Changing an antibody against 6-carboxy-5,6,7,8-tetrahydropterin synthase

The target is 6-carboxy-5,6,7,8-tetrahydropterin synthase from Fastidiosibacteraceae.

Target sequence: MIYRVEKYLDGFSTCFRQWNAEHSHCRFLHGYAISFRLHFAAKSLDQHNWVWDFGWLKDKNHTIDGMTAKEWFHYMFDHTVVLSQKDPALETFKALEQQGLLQLRTLPYFSCEGIAEFVLNTLNPLVQQHSDNRVTLFRVDVMENNKNLGAVEVDYAH

Starting antibody Fv: VH: QVQLVESGGGLIQPGGSLRLSCAVSGFSISDNRMTWVRQAPGKGLEWVSVIYIKGSPKYADSVVGRFTISRDNSKNTLYLQMNSLRAEDTAVYYCASREPLSYNENGFHYWGQGTLVTVSS VL: DIQMTQSPSTLSASVGDRVTITCRASQSIYNYLAWYQQKPGKAPKLLIYDASKLQSGVPSRFSGSGSGTEFTLTISSLQPDDFATYYCQQGYYNNRATFGQGTKVDIK

Here is the predicted structure of the unmutated complex.
């Protein structure tokens, strides 16, 4: 028996570009209201018959760089400019951040799938630690608008 | 291009105070957790303290209440204020960081050269 | 805190030998383990991160394996440059970092 739940998060104003999309307008800075769907699974329920307590998002005892998971989502994706670490213009964007004109965040590579993988790899260890390995965050969906979705999913064995 | 340079070590008597600095180039310290690690002569590595992007710093039990980690973002410099020094605080002190702008990697990619603190009467 | 125990504390080996160093964690740290090499008078150098990922510029004779509570650093064919002290380190999210006590690899 595998139990599953999901949590939807929105309210993130993110700006970005796909620097290597030379023949597309996506190479210019542009922004979307980004949202996330987090998918959790467990083989057993807790004492309240839940897979996962979503109050975890505000848990100050298990943080990422001193932030709760909710704070970390806003730090990374709300009113930020998200770029690939390989973006050739990074020094220009760092200079704009130094001038107080933007909040720069970088990822190993940029795409909805890249964001999804980054979120999964950042959060799943915290979920597993917090649940004593009972719960797994096995999938993250990233929606850059109502119509486009990128996702990553790891195998969750029965 | 990333460089960490410690300074401020020296000889001090027990009970004294010393402030270590770590000058950082190649990334902004406000966007990365920063760590102090020490190594007593002939001994292993010991984690001392970490300052996160947000929230309260953490300290090893051996130094809590005596050492304070801090940073000055305008100078891109990390500090370790060491008070009530003891002989067992004698060590080379390193500042260390993970790969800049990589939030999910484990390990300290960059280390300074270290600065020696000797606490002796 | 998570305690890290390395074995052996010292070993003697000849150039060309296969060397294995073990690190045990007091609780599961999944794959959040790093290995370092340190030579006298020098800062530690990262070899392996996330238990098995080889750091850029590190020779392929170094490899890491393991997960959970038991981890291994392997040097497939020891070279003269590899005589050093090796440390494992856990850096699990929001945990204090913890190092193993070190393993000195000496020439036989």
């Amino acid at each position: 028996m595998i139990y599953r739940v999901e949590k939807y998060l929105d309210g993130f104003s993110t700006c970005f570009r796909q620097w290597n999309a030379e023949h597309s307008h996506c190479r210019f800075l542009h922004g979307y209201a980004i949202s996330f769907r987090l998918h959790f699974a467990a083989k057993s329920l807790d004492q309240h018959n839940w897979v996962w307590d979503f109050g975890w998002l505000k848990d100050k005892n298990h943080t990422i760089d001193g932030m709760t998971a909710k704070e970390w989502f806003h730090y990374m994706f709300d009113h930020t400019v998200v770029l690939s670490q390989k973006d050739p213009a990074l020094e220009t964007f760092k200079a704009l951040e130094q001038q107080g004109l933007l909040q720069l965040r970088t990822l190993p590579y940029f795409s909805c799938e890249g964001i999804a993988e980054f979120v999964l790899n950042t959060l799943n260890p915290l979920v597993q630690q917090h649940s004593d390995n009972r719960v797994t965050l096995f999938r993250v969906d990233v929606m850059e608008n109502n119509k486009n979705l990128g996702a990553v999913e790891v195998d969750y064995a029965h | 291009q990333v460089q960490l340079v410690e300074s401020g070590g020296g000889l001090i008597q027990p009970g004294g105070s010393l402030r270590l600095s770590c000058a950082v180039s190649g990334f902004s310290i406000s966007d990365n957790r920063m760590t102090w690690v020490r190594q007593a002569p002939g001994k292993g590595l010991e984690w001392v303290s970490v300052i996160y992007i947000k929230g309260s710093p953490k300290y090893a039990d051996s130094v809590v209440g005596r050492f304070t980690i801090s940073r000055d973002n305008s100078k891109n410099t990390l500090y370790l204020q060491m008070n009530s020094l003891r002989a067992e605080d004698t060590a080379v002190y390193y500042c260390a960081s993970r790969e800049p702008l990589s939030y999910n990697e484990n390990g300290f990619h960059y280390w300074g050269q270290g600065t020696l603190v000797t606490v002796s009467s | 805190d998570i305690q890290m125990t390395q074995s052996p504390s010292t070993l003697s080996a000849s150039v060309g030998d296969r060397v294995t160093i073990t690190c045990r964690a007091s609780q599961s740290i999944y794959n959040y383990l790093a290995w370092y090499q340190q030579k006298p008078g020098k800062a530690p150098k990262l070899l392996i991160y996330d238990a098995s990922k080889l750091q850029s510029g590190v020779p392929s004779r170094f490899s890491g394996s393991g997960s959970g509570t038991e981890f291994t650093l392997t040097i497939s064919s020891l070279q003269p440059d590899d005589f050093a002290t090796y440390y494992c380190q856990q850096g699990y999210y929001n945990n204090r970092a913890t190092f193993g006590q070190g393993t000195k690899v000496d020439i036989k």

Every structure and binding outcome here comes from computation, not from experiment.

The first mutant is L:Y92Q + L:Y93T (H: and L: mark the antibody's heavy and light chains, each numbered sequentially; target residues have no prefix). In CDR-L3 of the starting design, our reference, L:Y92 rests on Q129 and hydrogen-bonds to its backbone, while L:Y93 lies against P125. The pair is predicted to be neutral and is not kept. The glutamine only grazes Q129, but the threonine meets I64, which may offset the lost rings.

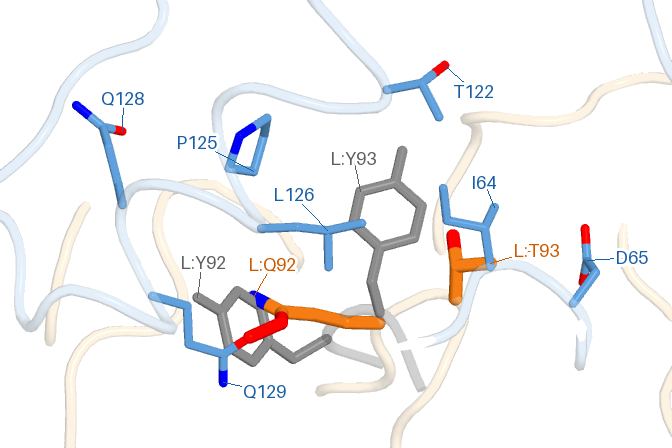
L:Y92Q + L:Y93T near I64, P125 and Q129, with old side chains gray, new ones orange and target residues blue. Dashes in these pictures mark polar contacts in a single prediction; some don't hold up in repeat predictions, and the text doesn't count them.

H:I53Y + L:Y30A alters both chains. H:I53 in CDR-H2 touches D65, M67 and Y75 and shares a backbone hydrogen bond with D65; L:Y30 in CDR-L1 contacts Q128 and N133. The predicted effect is strongly negative. No reliable bound structure emerges, so crowding at H:53 and lost surface at L:30 are only possible explanations.

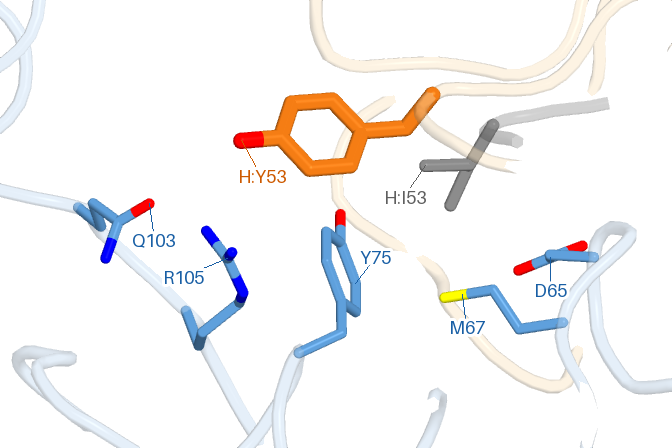
H:I53Y near D65, M67 and Y75.

Next comes H:K54L + L:N31R. H:K54 lies on M67 and bonds to D65 backbone to backbone, whereas L:N31 has no lasting contact. This mutant is predicted to stabilize the complex and becomes the reference. The leucine reaches both M67 and Y75, a greasy patch that plausibly suits it better than a charged lysine. The arginine just brushes N121 and P125. Nearby, L:Y30 and L:Y93 gain hydrogen bonds to the backbones of Q129 and T122, while H:I53 lets go of D65. Neither change can be credited alone.

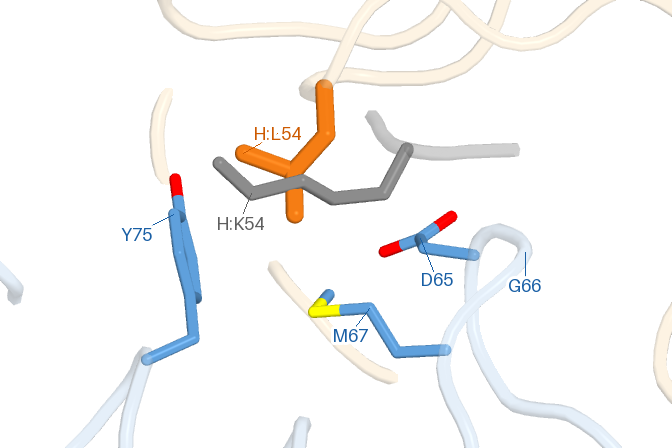
H:K54L near D65, M67 and Y75.

L:Y93D replaces a tyrosine that now covers P125 and L126 and bonds to the T122 backbone. It is predicted to be highly deleterious, and the complex cannot be modelled with confidence. A short, charged side chain is probably a poor cover for this nonpolar stretch of helix.

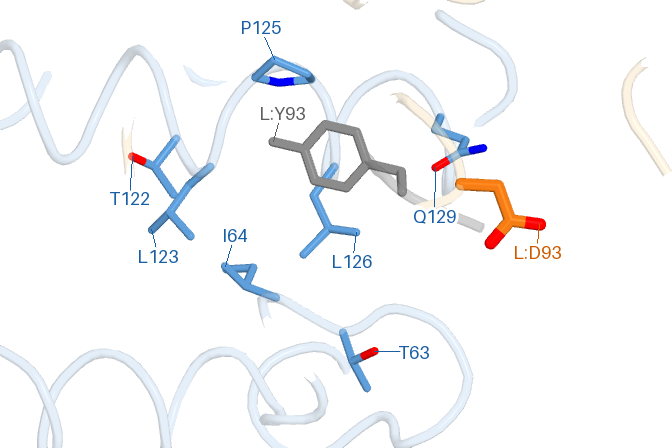
L:Y93D overlaid on the reference pose, near T122, P125 and L126.

In CDR-H3, H:Y103L + H:N104R changes two neighbors. H:Y103 nestles against M76, R105 and F118, and H:N104 touches F118 and hydrogen-bonds to T122. By the score, the mutant is far inferior, with no dependable pose. Leucine may leave the ring's space underfilled, or arginine may be too long for the asparagine's site.

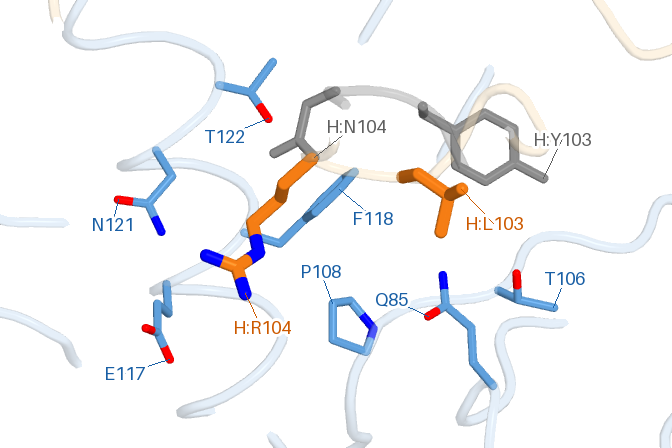
H:Y103L + H:N104R overlaid on the reference pose, near T106, F118 and T122.

L:Y93S returns to the tyrosine facing T122, P125 and L126. It is predicted to destabilize the complex severely, again leaving the binding mode uncertain. Serine is uncharged, so lost nonpolar surface is a likelier common cause than aspartate's charge alone. The threonine tolerated earlier offers a methyl group and found I64, although it was tested in another background with a second change.

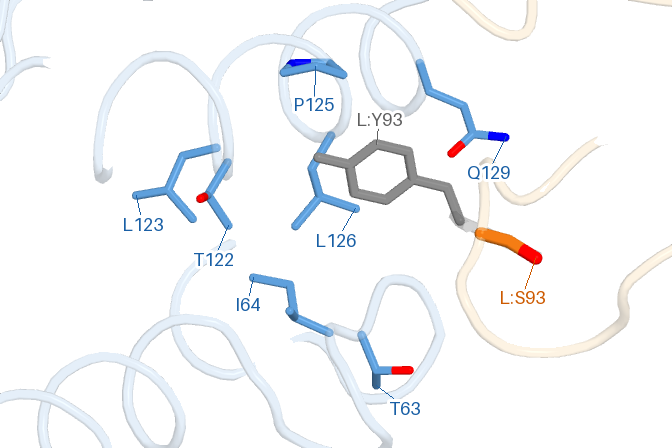
L:Y93S overlaid on the reference pose, near I64, T122, P125 and L126.

Now consider H:L101Y + L:Y92F. H:L101 in CDR-H3 sits on T106 and makes a backbone hydrogen bond to it, while L:Y92 has no consistent contact in this reference. The predicted effect is positive, and both changes are carried forward. The new tyrosine spreads over K94, L104 and T106 and hydrogen-bonds to E97, so its ring and hydroxyl both find partners. The phenylalanine settles against P125 and Q129. Added aromatic packing at either site could outweigh the few contacts lost by H:L54 and L:Y30.

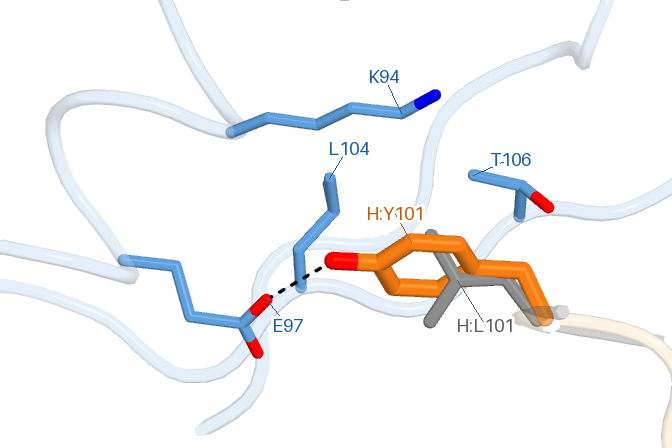
H:L101Y near K94, E97, L104 and T106.

H:N104V + L:F92L puts aliphatic side chains in place of the asparagine on F118 and T122 and the ring on P125 and Q129. The pair is predicted to be deleterious. Valine retains F118 but cannot make the side-chain hydrogen bond to T122, and leucine scarcely reaches the ring's partners. H:Y103 and L:Y30 also lose bonds to the target backbone. Hydrophobicity alone seems a poor substitute for reach and polar pairing.

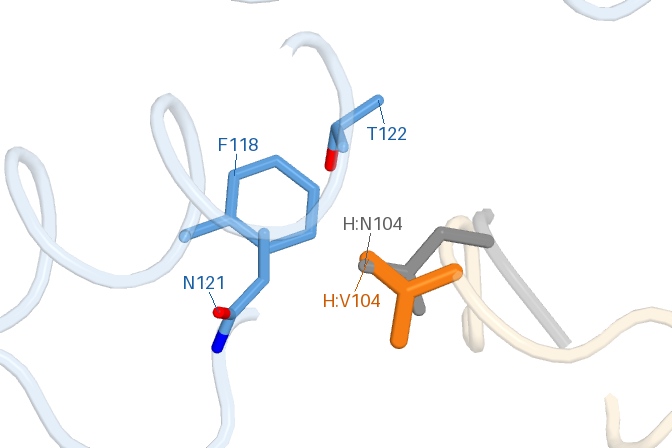
H:N104V near F118, N121 and T122.

The next mutant is H:D31Y + L:Y30T. H:D31 in CDR-H1 lies close to the like-charged E97; L:Y30 leans on Q128 and hydrogen-bonds to N133 and the Q129 backbone. The predicted effect is negligible, so the reference stays. H:Y31 rests on E97 and bonds to its backbone, but L:T30 makes only glancing contact with P125, and H:N104 loses its bond to T122. Relief of charge repulsion may be cancelling these losses.

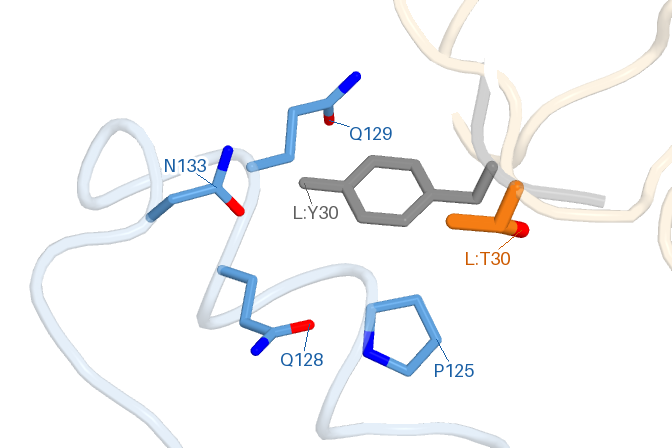
L:Y30T near P125, Q128, Q129 and N133.

H:Y103L + H:N104M revisits CDR-H3. Here H:Y103 contacts Y75, M76, R105 and F118 and bonds to the T106 backbone, while H:N104 holds F118 and T122. The predicted effect is sharply negative, and no convincing pose is found. Both mutants containing H:Y103L behave this way, which casts suspicion on losing the ring, but both also remove the asparagine.

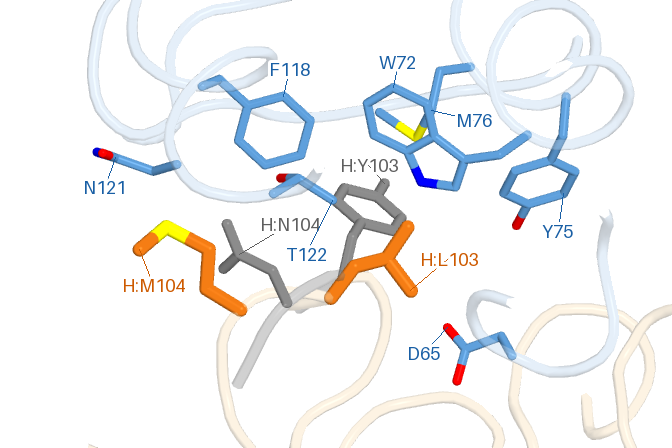
H:Y103L + H:N104M overlaid on the reference pose, near Y75, M76, F118 and T122.

H:I53L + L:F92Y swaps the isoleucine on Y75 for its isomer and restores a hydroxyl to the ring on P125 and Q129. It is predicted to destabilize the complex. Both new residues keep those contacts, with leucine adding D65 and tyrosine bonding to the P125 backbone. However, L:Y30 loses its bond to Q129 and L:Y93 its packing on T122. Disturbed neighbors may be the cost, though the contacts give no clear explanation.

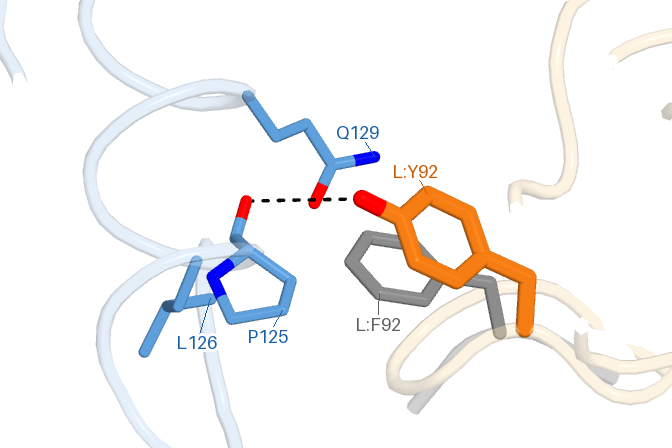
L:F92Y near P125, L126 and Q129.

H:Y103W + L:Y30I replaces two tyrosines, one against Y75, M76, R105 and F118 and bonded to T106, the other against Q128 and bonded to Q129 and N133. This mutant is inferior by the score. Tryptophan keeps much of the packing but gives up F118 and the T106 bond, and isoleucine touches P125 and Q128 without hydrogen bonding. H:N104 and L:N94 lose bonds to T122 and T63. Extra packing in CDR-H2 apparently cannot repay the polar losses.

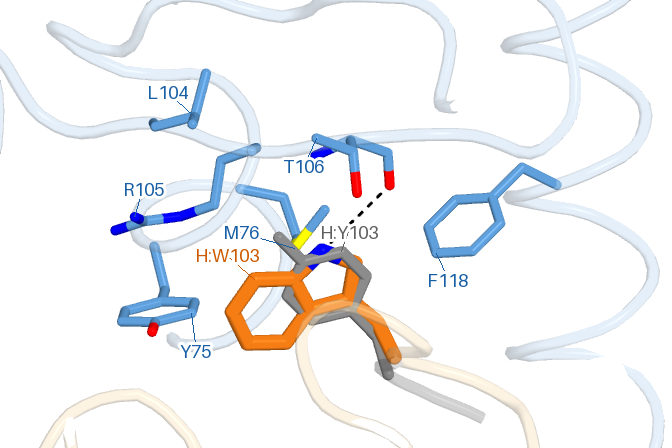
H:Y103W near Y75, M76, R105, T106 and F118.

L:Y32F removes just the hydroxyl from a CDR-L1 ring lying on P125. The change is predicted to be beneficial and joins the reference. Phenylalanine keeps P125, while L:Y30 gains packing on Q129 and L:R31 bonds to the N121 backbone. The hydroxyl had no evident target partner, so removing it may let the loop sit more snugly.

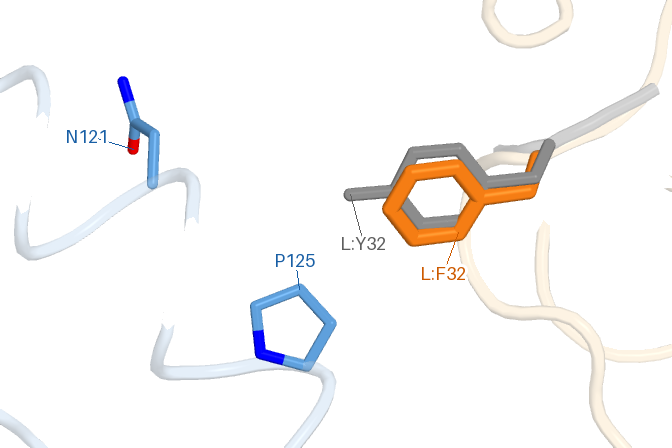
L:Y32F near N121 and P125.

L:Y30F + L:F32Q changes two rings that touch P125; L:Y30 also contacts Q128 and bonds to Q129 and N133. The predicted effect is negative. L:F30 keeps P125 and Q128 but loses both bonds, L:Q32 makes no stable contact, and L:R31 releases N121. Unlike the hydroxyl at L:32, the one at L:30 appears useful, though losing the neighboring ring could also explain the result.

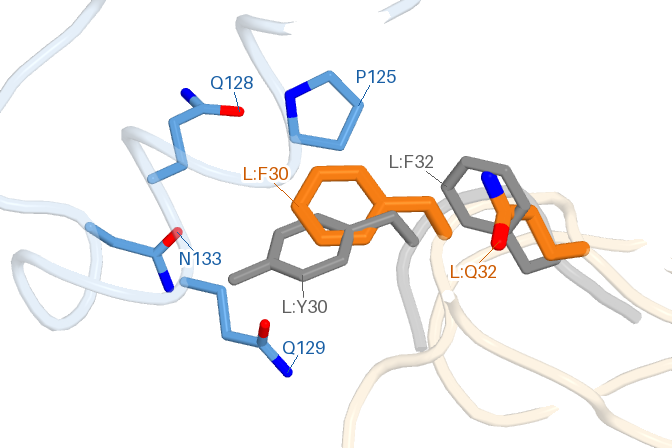
L:Y30F + L:F32Q near P125, Q128, Q129 and N133.

The best design carries H:K54L + H:L101Y + L:N31R + L:Y32F + L:Y92F. It is far superior to the start by the score, and its interface is modelled with confidence.

Final antibody Fv: VH: QVQLVESGGGLIQPGGSLRLSCAVSGFSISDNRMTWVRQAPGKGLEWVSVIYILGSPKYADSVVGRFTISRDNSKNTLYLQMNSLRAEDTAVYYCASREPYSYNENGFHYWGQGTLVTVSS VL: DIQMTQSPSTLSASVGDRVTITCRASQSIYRFLAWYQQKPGKAPKLLIYDASKLQSGVPSRFSGSGSGTEFTLTISSLQPDDFATYYCQQGFYNNRATFGQGTKVDIK

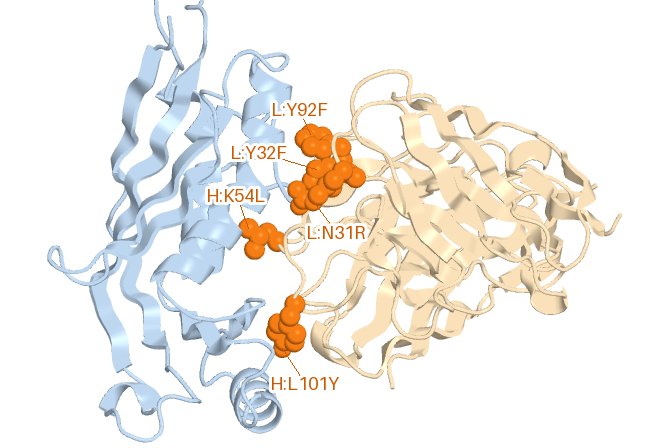
The final complex, with the target pale blue, the antibody pale orange and changed side chains as orange spheres.

The predictions favor aromatic cover along the target helix around P125: phenylalanine at L:32 and L:92, and tyrosine at L:30 and L:93, where hydrogen bonds also form. Beside them, L:R31 reaches the N121 backbone. On the heavy chain, they favor aliphatic residues at H:53 and H:54 over the Y75 and M67 patch, tyrosine at H:101 to reach E97, tyrosine at H:103 against M76 and F118, and asparagine at H:104 for T122. The salt bridges from H:R33 and H:R98 to D65 are present at both start and finish, but were never tested.

The clearest changes to avoid are aspartate or serine at L:93 and replacing H:Y103 and H:N104 together. Because most changes came in pairs, the evidence for single positions is firmest at L:32 and L:93. Overall, the models prefer well-fitted rings on nonpolar surface, with hydroxyls where the target offers a partner.